The surface this nanobody covers is mostly helical, a mix of hydrophobic and polar side chains with loops at its edges. It belongs to a MalT-like TPR region domain-containing protein from a flowering plant.

Target sequence: MQPPTPPLATGAAALSAPPPPTTTQSPSSASTRTAAGRRQLLVSGLLLAATGGARAAAAAGGRGEGALVGYDGPVVTEAERAASAAVSQRVGEAVGLLELGRELQARGEFPEALASFTRVVREYADLALSEYARVGRALVLYEIGDRDESIAEMEDVSIALKGYPEIHAALAAALYADKHAALLAENQFAIATLLDPHYTDLTYVRDTKHWPPSLVASLHDFITLS

Starting binder: QLQLVESGGGLVQAGGSMRLSCAASGSSDSYSMGWHRQAPGKQRELVAAIKDDFTYYDDSVKGRFTISRDNTKNTVYLQMNSLKVEDTAVYYCARMSRSNGKLKFYWGQGTQVTVSS

Folding the sequences together gives this model.
């Protein structure tokens, strides 16, 4: 049995087959969490673990033993609680800007999308979700900005988000169309499509991923080898 | 029609080695090939891929697994060394082929790899 799907019975579109959820961390669905962003939320969880470490120490002591006055394990102070709230608010602000950039991109409002993504990249660079804002920025720069800058950012993000199919597909299209680097484009596209076969479908990138028209055209040229 | 047949799976002790093979019948117009695996209770993941001389590996297997191909036999291999219990999964051969200007994705039926401690 082809456990995920009958092999090839569903054709190329079965290649959208759910079986390769190799990118289990879909950033578009996990607005607060990316592969690295979930690890940054684990860093926020480290902040919670610092309070939780106080809680684990306090929990080890606090579960009957925490009443012991001589225990000087970490205590959540008002200053620490205020810092934790500020971190949570800051993460919420970054998520909001990322989502706004994506909404603006979907509406074709590229200068405004660029501004929103750029704010995330500049002001929240310490958060892993900023890498997903770099994806959005690179796509928008390809449409309305310097293509060399766009491609350079795609290359950087393809390393930082290795295994994120969207950036590998975008890089493939751009390398083919603008750098005339067909071999490198084929390598990137092989990664993207084995991770997520939807990227062989132009309607997917246009209608679901909301790629700017120039990048859709570049992907079309690459797929047809024109 | 293109069909993919995996072989080489089975039981192996941790630290051991195993080689999987995936032979394709039909068209040899391969674009890229890869190995995926699905462990119990987990989602299927891409383990390794090959296109011409280009290779890709998931970080969890890098340095332990080697993907290779023999174009004269239309076969791709996955050499798995230093196997861990965590490598236990059904391994699926995958292939992207170009036909009439369209890319088509194909799965094999899977082969069980079990690594015992």

All structures and outcomes here are computed predictions, unverified by experiment. Residues are numbered sequentially along each chain, without an antibody numbering scheme. Each round makes one or two swaps in the parent, the best binder so far.

Would A49M/K104I change how the binder holds the target, given that A49 in CDR2 only grazes target L194 and K104 in CDR3 has no steady contact? Yes, predicted binding is far weaker, and the parent stays. The variant has no reliable pose. Methionine may crowd the interface near target L194, but the two swaps cannot be judged separately.

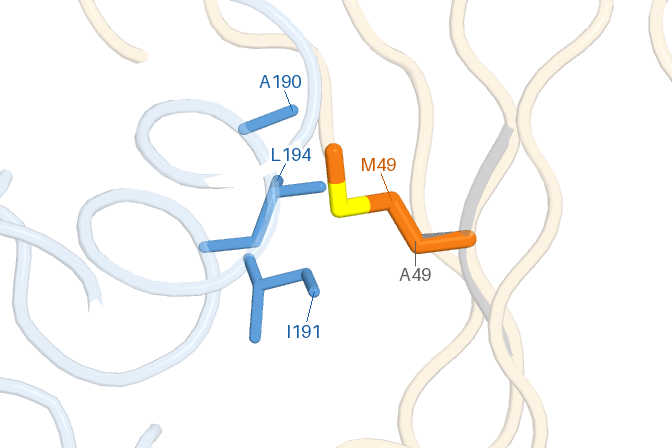
A49M laid onto the parent's pose, with the old side chain gray, the new one orange, and target A190, I191 and L194 blue. Each close-up shows one of several predicted models, with close polar atoms joined by dashes; the description keeps to bonds found in a majority of the models.

Does R98F, which replaces a CDR3 arginine hydrogen-bonded to the backbone of target I223, leave binding intact? No, it severely impairs predicted binding and is dropped. No convincing complex forms. A rigid, nonpolar ring may suit this loop position less than a flexible, charged side chain does.

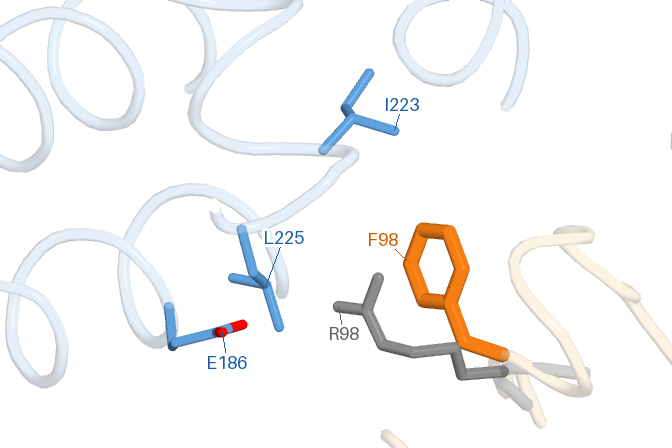
R98F laid onto the parent's pose, near target E186, I223 and L225.

Is the interaction likely to be reinforced by S30T, at a CDR1 serine with no lasting target contact? Yes, it is predicted to strengthen, and this variant becomes the parent. T30 makes no steady contact either, while the pose shifts and binder R98 loses its hydrogen bond to target I223. The contacts do not explain the gain, though the branched threonine might influence the loop's shape.

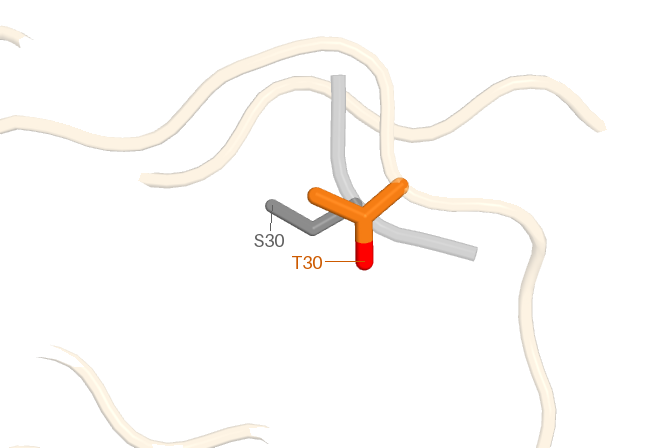
S30T, with no target residue close enough to be drawn.

Is F105H, at a CDR3 phenylalanine resting on target L194 and P197, a gain, a loss or neutral? It is a predicted loss, so F105 stays. Of those two partners, histidine keeps only target P197. In the shifted pose, binder Y31 bonds to the backbone of target E186, and binder M96 trades target T200 for L194. The smaller, more polar ring probably covers this hydrophobic patch less well.

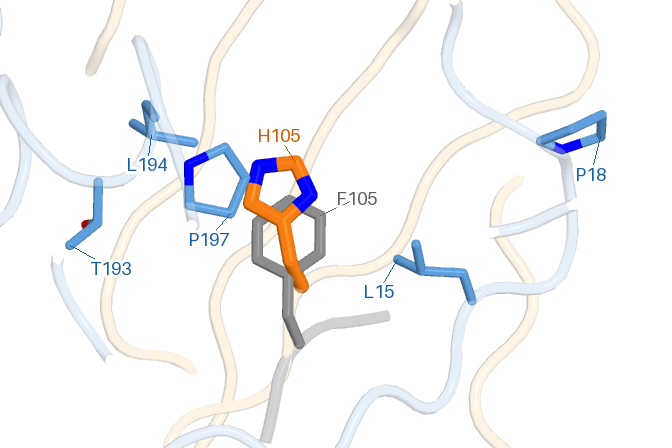
F105H beside target residues including T193, L194 and P197.

Would M33D/K51R alter binding, when M33 in CDR1 just brushes target L194 and K51 in CDR2 lies against target E186 and A190? Yes, modelled binding is stronger, and both swaps are carried forward. D33 and R51 touch the same residues as their predecessors. As the pose shifts, binder Y31 gains a hydrogen bond to the backbone of target E186, and binder M96 leaves target T200. Arginine's broad, positive tip may sit better beside the glutamate, but either swap could be responsible.

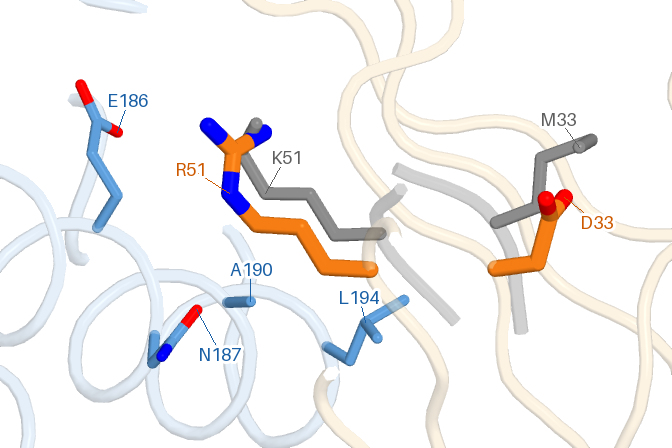
M33D/K51R with target E186, N187, A190 and L194.

Does binding survive F54S, which removes a CDR2 ring seated against target N187 and I191? Predicted binding is greatly impaired, and the parent stands. The binder adopts a different pose, in which S54 only skims target L183. Serine is probably too small and polar to replace the ring's broad contact with the helix.

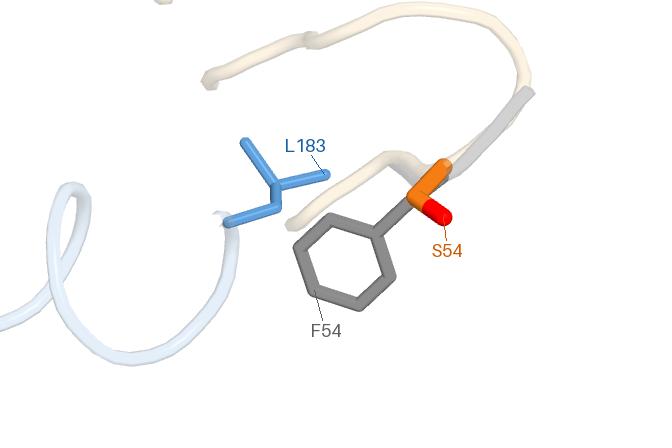
F54S near target L183, with the parent laid onto the variant's pose.

Is S32Y/R51K likely to reinforce the interaction, given that S32 in CDR1 lightly touches target A190 and L194, and R51 leans on target E186 and A190? No, it is expected to undermine it badly, and neither swap is kept. The variant cannot be placed with confidence. Since earlier parents accommodate lysine at 51, the bulky tyrosine is the likelier cause, although those parents lack D33.

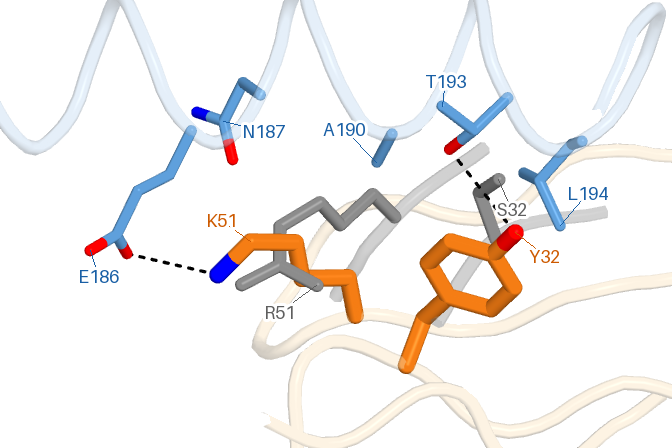
S32Y/R51K with target E186, N187, A190, T193 and L194.

Does S32I/Y57W count as gain, loss or neutral, where S32 grazes target A190 and L194 and the backbone of Y57 in CDR2 hydrogen-bonds to target K162? It counts as a computed loss, leaving the parent unchanged. I32 presses against target A190 and L194, but W57 scarcely reaches target K162. The pose shifts, parting binder R51 from target E186 and A190 and moving binder K62 away from the like charge of target K162. The lost contacts may outweigh the new packing and eased repulsion, with each swap's share unknown.

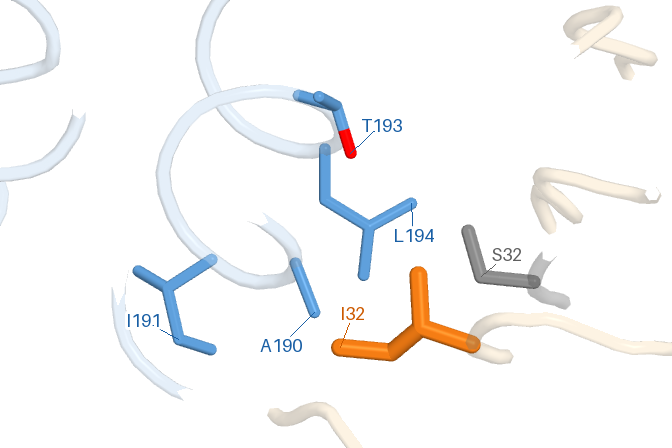
S32I among target A190, I191, T193 and L194.

Would Y31H make a difference, when this CDR1 tyrosine hydrogen-bonds to both the backbone and side chain of target E186 and lies across target E186, F189 and A190? Yes, predicted binding is weaker, so Y31 remains. H31 holds no steady contact. In the shifted pose, binder S32 meets target A190 as binder R51 leaves it, binder M96 moves from target T193 to F189, and binder R98 forms a salt bridge with target E186. These apparently fail to make up for tyrosine's longer reach and hydroxyl group.

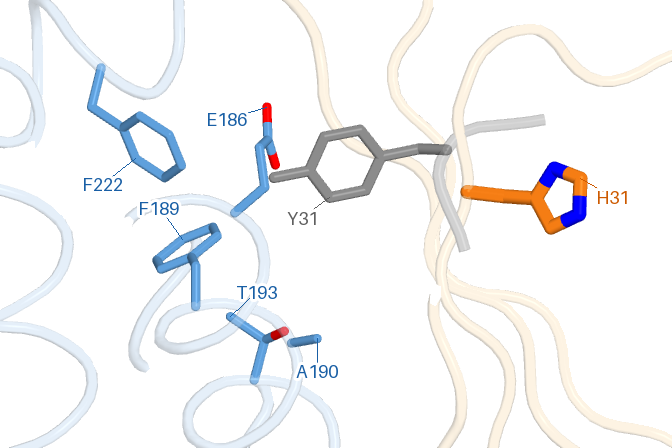
Y31H with target E186, F189, A190, T193 and F222.

Does R51N, at the CDR2 arginine lying along target E186 and A190, leave binding intact? No, modelled binding falls sharply, and arginine is retained. No dependable pose emerges. Asparagine lacks the length and positive charge that lysine and arginine share, and either property may matter beside the target's glutamate.

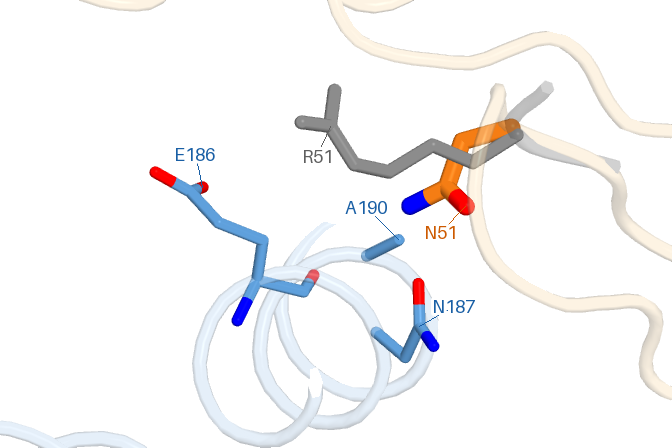
R51N laid onto the parent's pose, beside target E186, N187 and A190.

Is the interaction likely to be strengthened by F54L, at the CDR2 ring covering target N187 and I191? No, it is predicted to be far weaker, and the swap is discarded. The variant's placement is uncertain. With both serine and the hydrophobic leucine faring badly, this position seems to need the size or flat face of the ring.

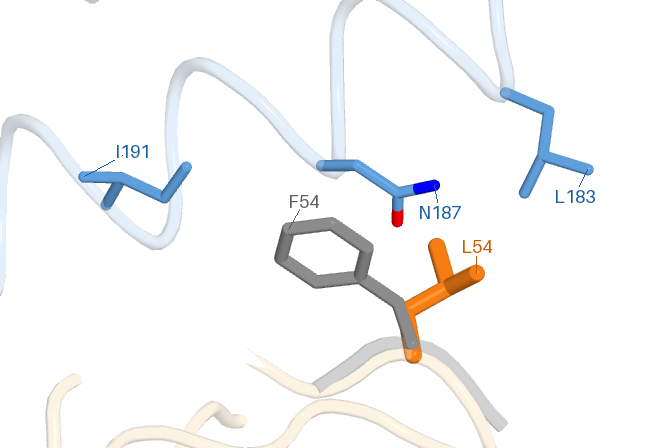
F54L laid onto the parent's pose, near target L183, N187 and I191.

Is S32A, at the CDR1 serine in faint contact with target A190 and L194, a gain, a loss or neutral? It is a predicted gain and gives the new parent. A32 nestles against both target residues, and the shifted pose brings binder M96 onto target T200 and the binder's framework W107 onto target A12. Removing the hydroxyl probably lets a small nonpolar side chain fit this hydrophobic spot without crowding it.

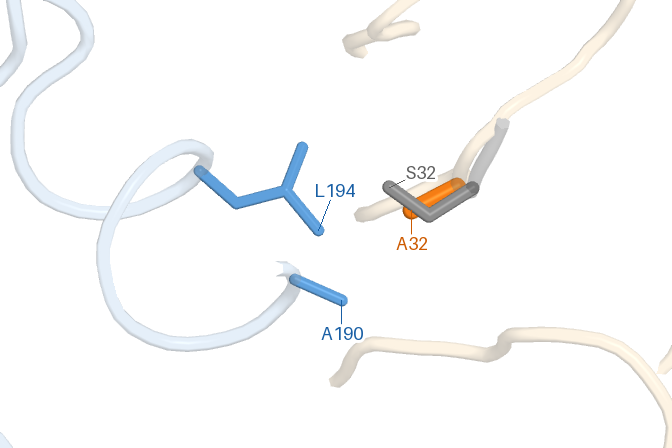
S32A facing target A190 and L194.

Would A32N/L103Q change binding, given that A32 sits against target A190 and L194, and L103 in CDR3 against target F189 and T200? Yes, binding is expected to be much weaker, so the parent is kept. There is no trustworthy pose to inspect. Both swaps put polar amides against largely nonpolar surface, and either or both could be costly.

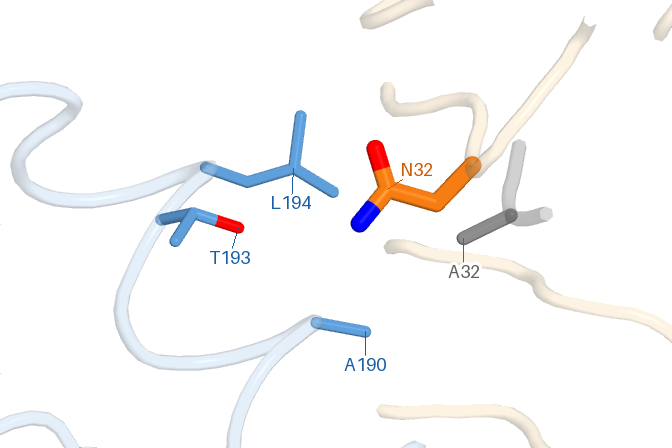
A32N with target A190, T193 and L194.

Does Y56I/A94F preserve binding, where Y56 in CDR2 rests on target K162 and I191, and A94 in CDR3 just reaches target L194? No, predicted binding suffers greatly, and both swaps are set aside. The complex has no well-defined arrangement. Lost aromatic packing at 56 and added bulk at 94 are both plausible causes, and this round cannot separate them.

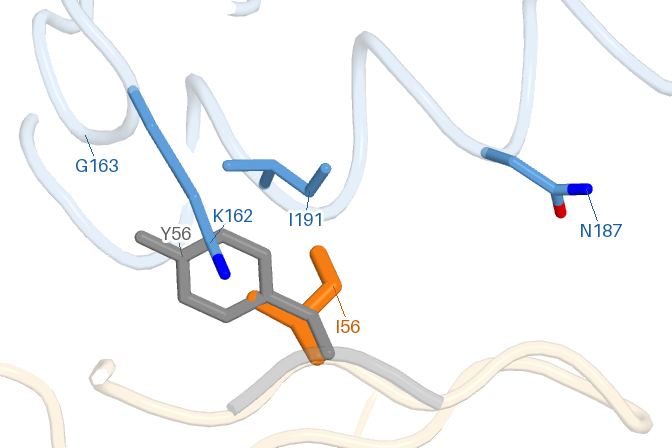
Y56I laid onto the parent's pose, near target K162, G163, N187 and I191.

Which design comes out best? The one carrying S30T/S32A/M33D/K51R, which has a confidently modelled interface and is predicted to bind far better than the starting binder.

Its sequence: QLQLVESGGGLVQAGGSMRLSCAASGSSDTYADGWHRQAPGKQRELVAAIRDDFTYYDDSVKGRFTISRDNTKNTVYLQMNSLKVEDTAVYYCARMSRSNGKLKFYWGQGTQVTVSS

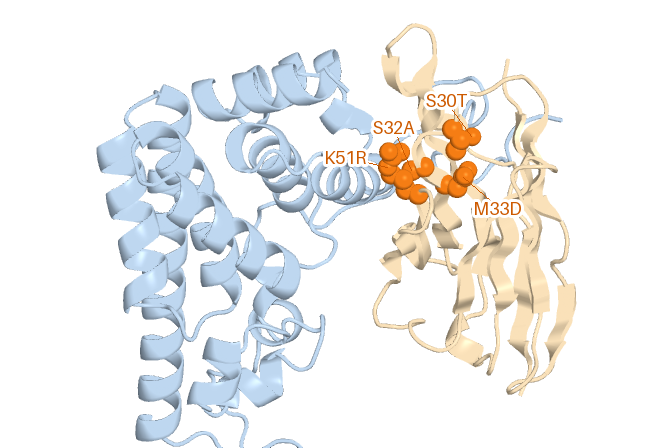
The whole final complex, with the target pale blue, the binder pale orange and the side chains that differ from the start as orange spheres.

What does this target want from a binder? The predictions favor close, largely nonpolar coverage of the helical surface from target E186 to T200. Three binder aromatics each do better than every replacement tried: Y31 on target E186, F189 and A190, F54 on target N187 and I191, and F105 on target L194 and P197. Binder position 32 does best with a small nonpolar alanine, and 51 with a long, positive side chain. T30 helps without steady contact, while D33 and R51 are supported as an improvement only together.

Around these, binder L46, M96 and L103 add hydrophobic packing, and binder H36 hydrogen-bonds to the backbone of target L194. Target K162 meets the binder's Y56 ring, Y57 backbone and D59 carboxylate, though none of these surrounding contacts is tested alone.

The predictions argue against shrinking the three aromatics, putting a short neutral residue at binder position 51, or placing phenylalanine at 98. Less certainly, because the swaps come in pairs, they also disfavor bulk at binder positions 32, 49 and 94, all close to target L194, and polar amides at binder positions 32 and 103.